User: How does a small protein grip a β-sheet surface where exposed aromatic rings lie among charged side chains? That is the problem posed by this site on single-stranded DNA-binding protein from Actinomycetota.

Target: MEAAVWITGNVGGDVEFRTFGDDVAYASLRVASTPRLRRGGEWVDGATTWLTVTCTRALAENVRSSVKKGDAVVVVGRLRTNRWEDTERGPQERLVLEAMSIGHDLSRGVSEFRRATRSPSEDTSGVGELIQAAEAQDDDQAKVA

Starting 66-residue minibinder: NKLKKLEKELLFFPGYDMVAVFEFLKDVEKEGPKKDDKPKLKAYKKNGKDFLKLTANGRKMTFEVQ

Modelled complex:
């Protein structure tokens, strides 16, 4: 049974990025989540929770291009505990948030959005046709006016 | 080339820890290939569970897959 969660926090280091087999992108980042607690009419910081966030494929590529150390983010995903044995360190365990979506937290800053392309040649051709059709309509109206 | 082949093989298996694999691959790349212990991936079953073992340069990591 998987735990579906969402968190907010700040990116604590550089995004780690790697392409496996020159094809599939993977990325990981550390996110620090510090809750704000209300006590006696004041807001105070709670304990900071550090969480490893991983993502793959298009999300990993977009995160690499968009998210930097220090950025405020919202992450939606699934919690998973990974376990393995390592000859140097013995039994190992990591709680990981496998991200389904990551975005900048606009309650804490601003960001600049750009539509992503999935395939440089395939995706841009469809959008280009839509833009050309819209521009042709505007040109026809200008001529009539 | 052996590291590239291992990466392609990893695409077929869920359940390993991505951060640990990143560190493993970086270490192997920095040290360079050792002739007696080149990167390998082995999938096997033990006690009805599936495992994935990565070895290179005297280091071994074994993940439970699933």
């Amino acid at each position: 049974m998987e735990a579906a969660v969402w968190i907010t926090g700040n990116v604590g280091g550089d995004v780690e990025f790697r392409t496996f087999g020159d094809d599939v992108a993977y990325a990981s980042l550390r996110v620090a989540s510090t809750p704000r607690l209300r006590r006696g009419g004041e807001w105070v910081d709670g304990a900071t929770t550090w969480l490893t966030v991983t993502c793959t494929r298009a999300l990993a590529e977009n995160v690499r291009s968009s998210v930097k150390k220090g950025d405020a983010v919202v992450v939606v995903g699934r919690l998973r505990t990974n376990r393995w044995e390592d000859t140097e360190r013995g039994p190992q365990e990591r709680l990981v948030l496998e991200a389904m979506s990551i975005g900048h937290d606009l309650s804490r800053g601003v960001s600049e959005f750009r539509r992503a392309t999935r395939s440089p040649s395939e995706d841009t051709s469809g959008v280009g046709e839509l833009i050309q059709a819209a521009e042709a309509q505007d040109d026809d109206q200008a001529k009539v006016a | 080339n052996k590291l590239k082949k291992l990466e392609k093989e990893l695409l077929f298996f869920p359940g390993y820890d991505m951060v640990a694999v990143f560190e493993f691959l970086k270490d192997v790349e920095k040290e360079g290939p050792k002739k007696d212990d080149k990167p390998k991936l082995k999938a096997y079953k033990k006690n009805g569970k599936d495992f994935l073992k990565l070895t290179a340069n005297g280091r071994k990591m074994t993940f439970e897959v699933q």

Expert: It has to cover the rings while giving the nearby charges and backbone groups suitable partners. All structures here are computed, so every binding effect is a prediction rather than a measurement.

User: Which way does binding move with Gly58Ala+Gln66Trp in the binder?

Expert: Sharply downward, by prediction. Ala58 gains backbone hydrogen bonds to target Thr87, but Trp66 finds no steady partner. The binder shifts, losing Leu10's packing against target Phe20 and Asp17's against target Trp84 and Arg94. The starting design remains the current lead.

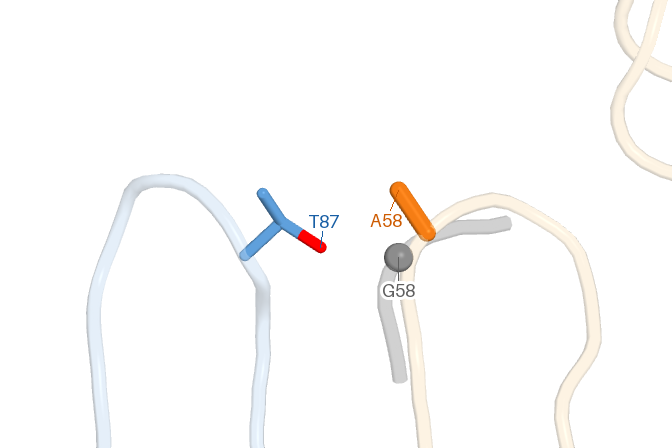
Gly58Ala near target Thr87, with the old binder overlaid on the new pose: old side chain gray, new orange, target blue. These views use one predicted model apiece and draw its polar contacts as dashes; the text goes by what most predictions agree on, which may be fewer bonds.

User: Is Phe22Met+Thr62Ile good or bad news?

Expert: Good news: predicted binding rises, making this the current lead. In helix 2, Met22 keeps the ring's contacts with target Glu16, Phe17 and Phe20, though not Arg18 or Tyr26 in this model. Ile62 preserves the backbone hydrogen bond to target Glu85. These contacts don't explain the gain.

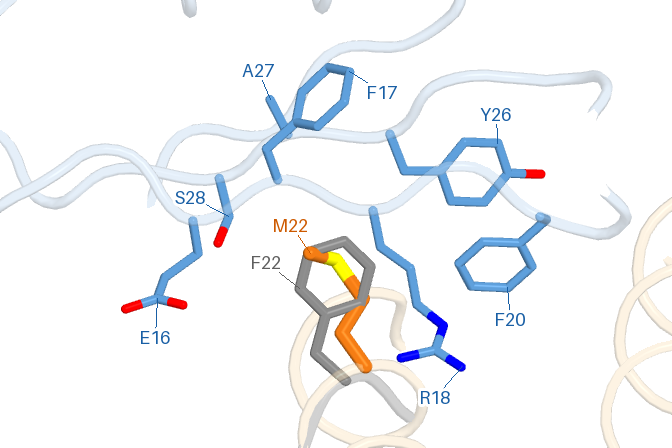
Phe22Met among target Glu16, Phe17, Arg18, Phe20 and Tyr26.

User: Up, down or flat for Leu11Met+Tyr16Lys+Asp17Tyr?

Expert: Far down in the predictions, with no reliable placement. Binder Leu11 loses its branched shape beside target Phe20, while the groups that bonded to target Tyr26, Asn82 and Arg94 are replaced. Any of these could matter.

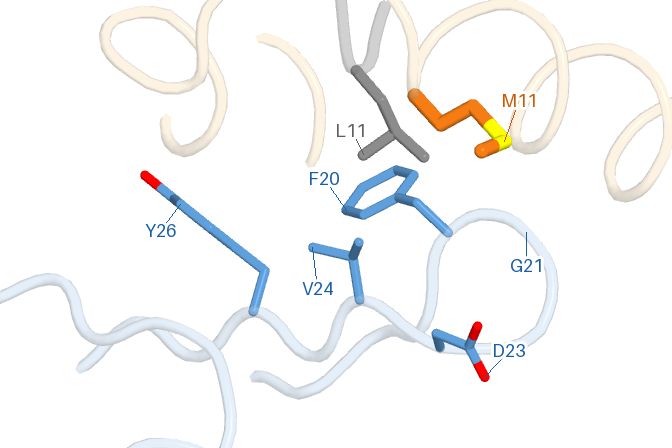
Leu11Met beside target Phe20, Val24 and Tyr26.

User: Is Leu3Lys+Ala20Pro+Lys60Ser better than the current lead, worse or the same?

Expert: Much worse, as modelled, and its position is uncertain. Binder Ala20 normally rests against target Trp84. Proline may distort helix 2 there, though its effect isn't isolated.

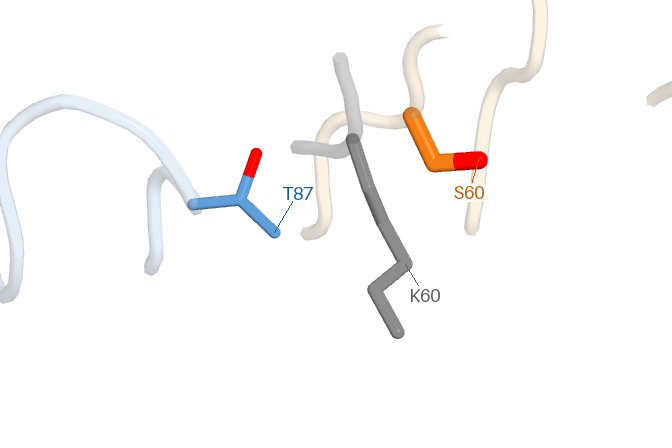
Lys60Ser near target Thr87, overlaid on the earlier pose.

User: How would you characterise Leu25Val+Arg59Gln+Gln66Met?

Expert: Neutral: expected binding is about level, so the current lead stays. Val25 still reaches target Arg18 and Phe20, and Met66 has no steady contact. Gln59 gives up a salt bridge to target Asp86 but also removes a like charge near target Arg89, perhaps an even trade.

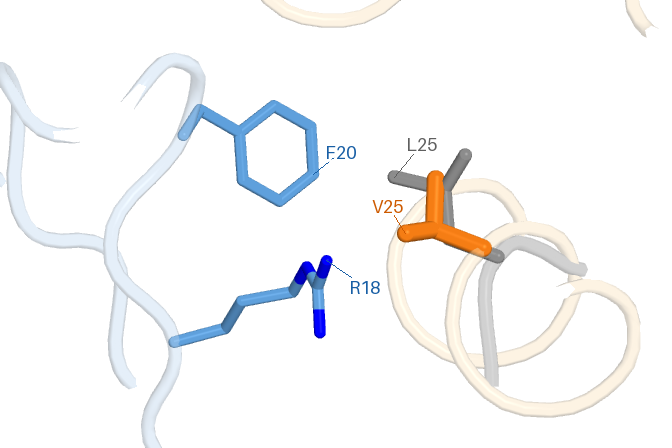
Leu25Val beside target Arg18 and Phe20.

User: In which direction does Pro14Tyr+Lys60Thr+Met61Leu take binding?

Expert: Upward, by prediction, and this mutant becomes the current lead. Where loop residue Pro14 had no steady partner, Tyr14 lies against target Arg80 and hydrogen-bonds to it and Glu98. Thr60 retains the backbone bonds to target Thr87, while Leu61 keeps contact with target Asp86 but leaves Trp84. No single substitution can claim the gain.

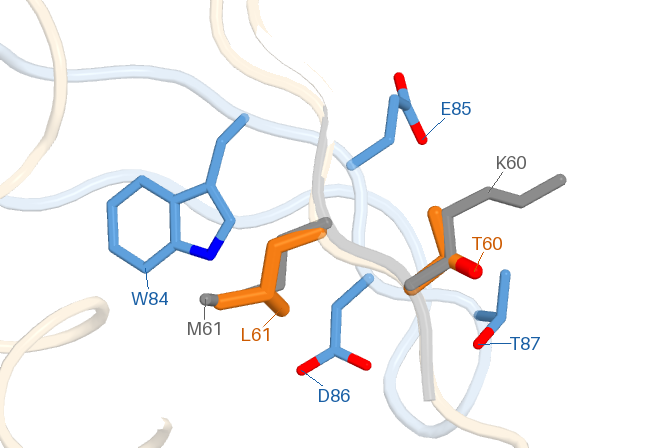
Lys60Thr+Met61Leu along target Trp84 to Thr87, with the old binder overlaid on the new pose.

User: What's the news on Phe12Tyr+Tyr16Asp?

Expert: Bad: predicted binding suffers greatly, and no dependable pose emerges. Binder Phe12 had no steady contact and Tyr16 only grazed target Tyr26 and Asn82, so lost contacts explain little.

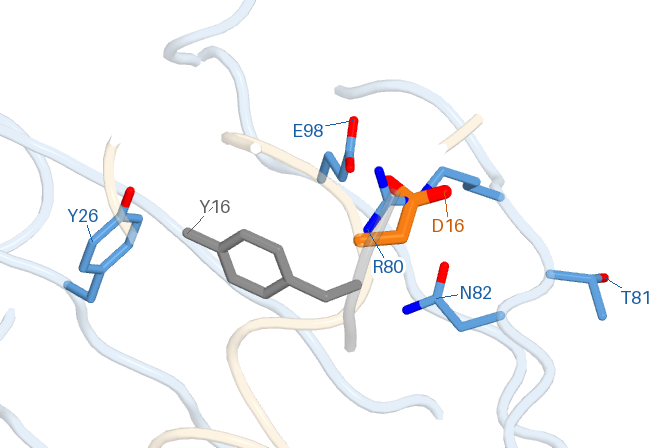
Tyr16Asp near target Tyr26, Asn82 and Glu98, overlaid on the earlier pose.

User: Gly15Leu+Leu61Pro: up, down or flat?

Expert: Steeply down, as computed, without a settled pose. Leucine may crowd the binder loop near target Arg80 and Asn82, while proline may bend strand 3 where it runs alongside the target.

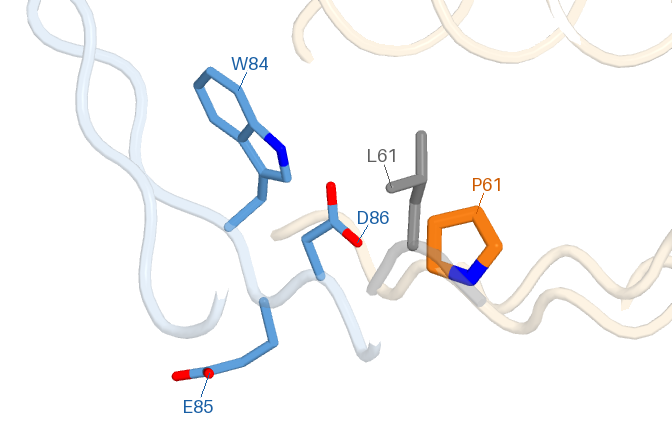
Leu61Pro near target Trp84, Glu85 and Asp86, overlaid on the earlier pose.

User: How does Leu10Ser+Met18Ala+Val19Ile compare with the current lead?

Expert: Far worse in predicted binding. Ser10 loses target Phe20, and Ala18 keeps target Tyr26 but loses Thr54. Although Ile19 adds target Ser28, the binder shifts and its salt bridges to target Asp22 and Arg18 break. Shrinking two hydrophobic side chains plausibly loosens the fit.

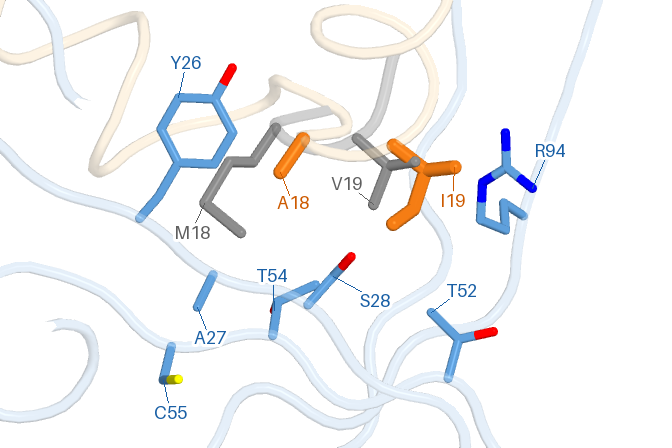
Met18Ala+Val19Ile near target Tyr26, Ser28, Thr54 and Arg94.

User: What is the effect of Phe13Ser+Ala20Phe?

Expert: Strongly unfavourable, by prediction. Binder position 13 has no steady contact either way. The new ring reaches target Asn82 as well as Trp84, but the binder moves and its Glu7 loses target Phe20 and Gly21. The added bulk may pry helix 1 away.

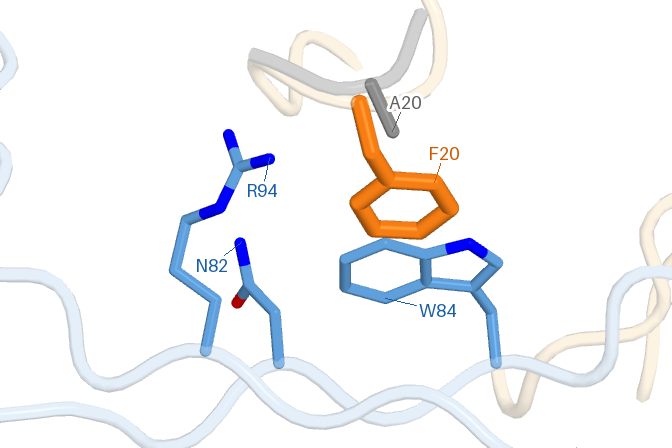
Ala20Phe beside target Asn82, Trp84 and Arg94.

User: Which way does binding go with Phe12Glu+Tyr14Phe?

Expert: Neither way appreciably, as modelled, so the current lead stays. Binder position 12 still lacks a steady partner. Phe14 loses the hydrogen bonds to target Arg80 and Glu98, suggesting they are dispensable, though binder Leu61 gains contact with target Trp84 and may compensate.

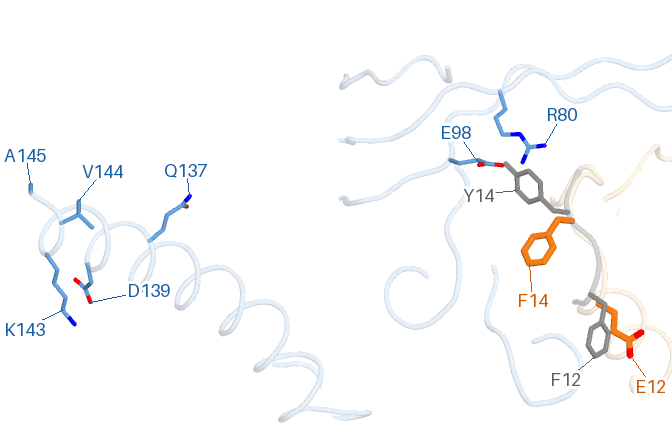
Phe12Glu+Tyr14Phe with target residues including Arg80 and Glu98.

User: Is Asp17Pro+Met22His good or bad news?

Expert: Neutral news: predicted binding hardly changes, and the mutant isn't kept. Pro17 still touches target Asn82 and Trp84 but loses the Asn82 hydrogen bond and Arg94 salt bridge, and binder Tyr14 also loses its partners. His22 hydrogen-bonds to target Glu16 and Arg18, possibly offsetting this.

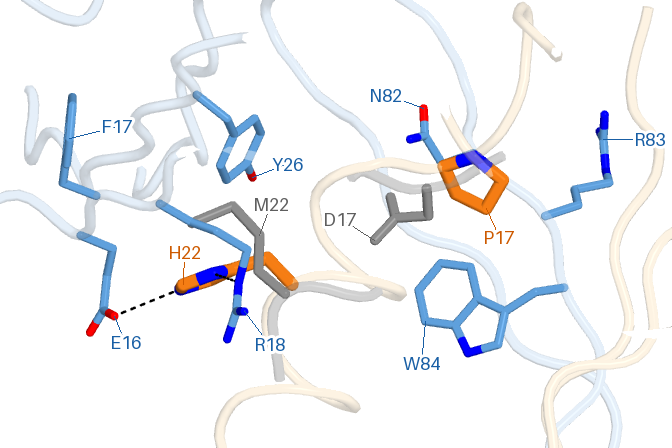
Asp17Pro+Met22His near target Glu16, Arg18, Asn82 and Trp84.

User: Up, down or flat for Glu7Lys+Leu11Met+Ala20Ile?

Expert: Far down, by prediction, with no trustworthy pose. Lys7 reverses a charge that paired with target Arg18, and Ile20 adds bulk where alanine met target Trp84. Either could hurt, as could reshaping binder Leu11.

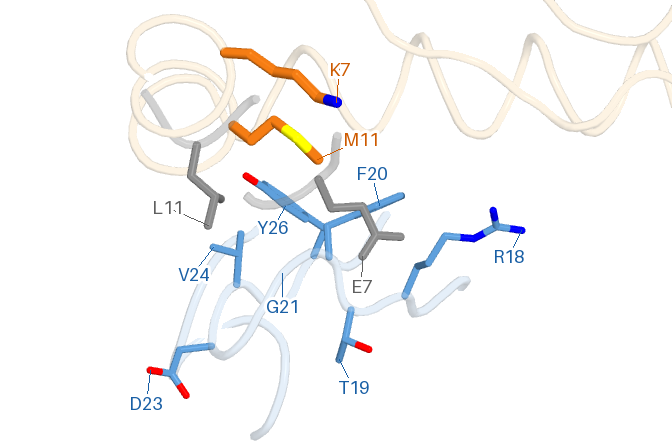
Glu7Lys+Leu11Met near target Arg18, Phe20 and Tyr26.

User: Is Gly58Arg+Arg59Lys+Leu61Tyr better, worse or the same?

Expert: Much worse in the predictions, which cannot place it reliably. This binder segment lay along target Asp86 to Arg89. Extra positive charge, a larger ring or lost glycine flexibility might disturb it.

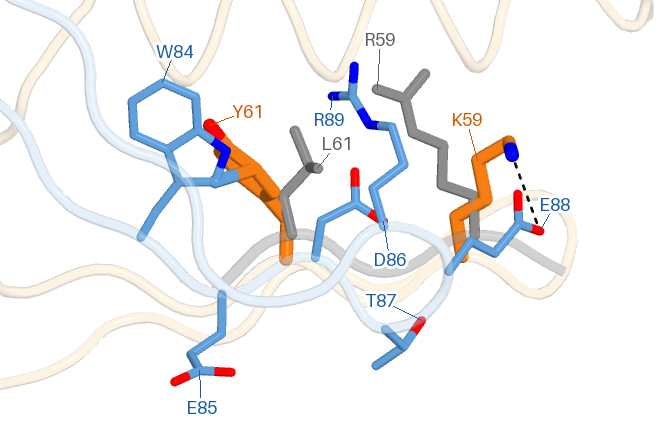
Arg59Lys+Leu61Tyr along target Trp84 to Arg89.

User: Characterise Val21Ala+Leu25Lys.

Expert: Very unfavourable for expected binding, with the pose unresolved. Both original side chains covered target Phe20. Alanine offers less surface, and lysine would bring positive charge near target Arg18.

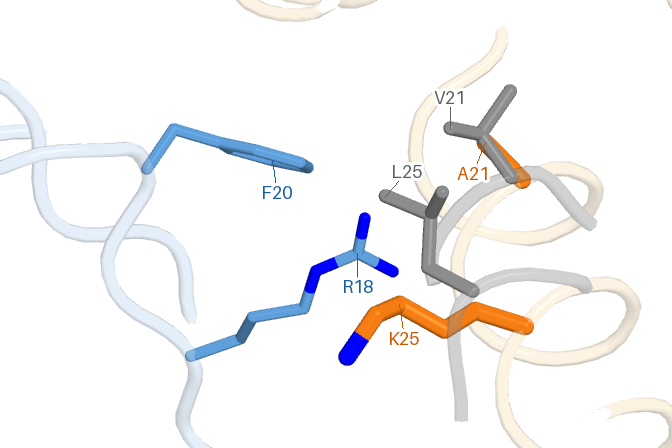
Val21Ala+Leu25Lys beside target Arg18 and Phe20.

User: Where does Asp17Phe+Leu25Phe+Pro33Lys send binding?

Expert: Sharply downward, as computed, with no clear docking position. Rings may be too bulky where binder Asp17 met target Asn82 and Arg94, or where Leu25 met target Phe20. Binder Pro33 had no steady contact to lose.

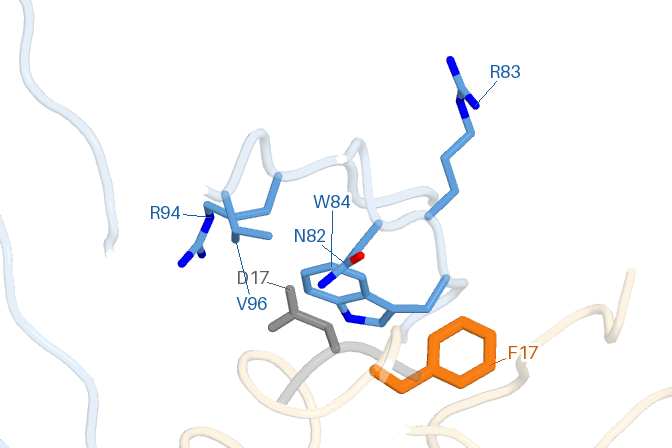
Asp17Phe near target Asn82, Trp84 and Arg94.

User: What news does Phe13Gln+Ile62Val bring?

Expert: Bad news: predicted binding falls. Val62 keeps the backbone bond to target Glu85, and position 13 remains unengaged. The cost may be indirect, since hydrogen bonds disappear from binder Glu7 to target Gly21 and from binder Tyr14 to target Arg80.

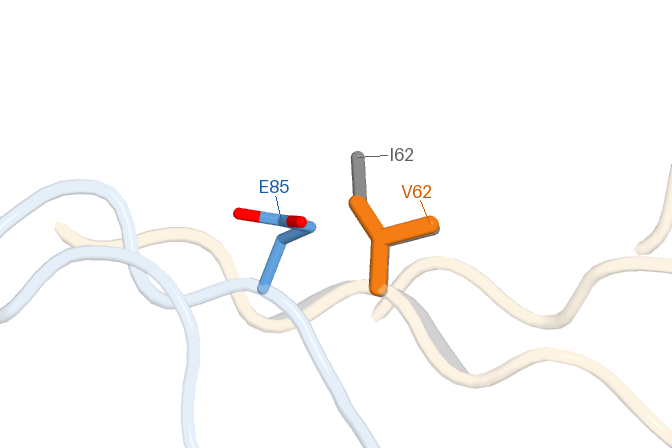
Ile62Val beside target Glu85.

User: Glu7Leu+Ala20Gln+Gln66Asn: up, down or flat?

Expert: Far down, by prediction, and without a reliable pose. Leu7 cannot form the salt bridge to target Arg18, and Gln20 may crowd target Trp84. Binder Gln66 had no steady partner.

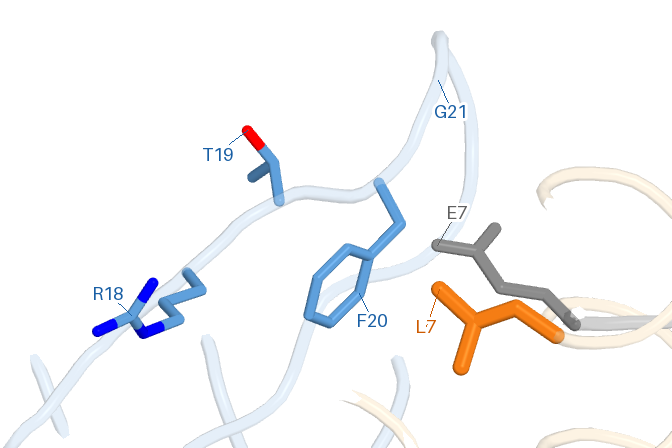
Glu7Leu near target Arg18, Phe20 and Gly21.

User: Which design comes out best overall?

Expert: The one carrying Pro14Tyr+Phe22Met+Lys60Thr+Met61Leu+Thr62Ile, which is predicted to bind far better than the start.

Its sequence: NKLKKLEKELLFFYGYDMVAVMEFLKDVEKEGPKKDDKPKLKAYKKNGKDFLKLTANGRTLIFEVQ

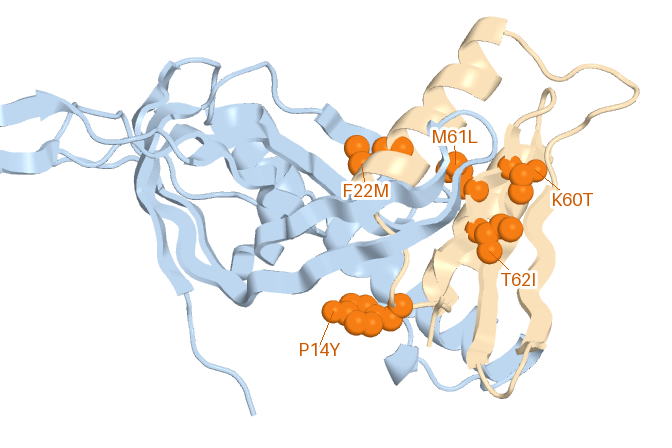
The final complex, with the target pale blue, the binder pale orange and substituted side chains as orange spheres.

User: So what does this target want from a binder?

Expert: The predictions favour medium-sized hydrophobic side chains over target Phe20 and Tyr26, supplied by binder Leu10, Leu11, Met18, Val21, Met22 and Leu25. Around these sit complementary charges, notably binder Glu7 and Glu29 against target Arg18. Target Trp84 is met by the binder's small Ala20, along with Asp17 and Phe63, while binder Thr60 and Ile62 pair backbone to backbone with target Thr87 and Glu85.

In the combinations modelled, the binder tolerates Phe14, Pro17, His22 and Val25. The predictions disfavour mutants that remove its Glu7, enlarge Ala20, put aromatic rings at 17 or charges at 16, strip the hydrophobic cover, or place proline in helix 2 or strand 3. Those substitutions all come with others, so each warning is an inference.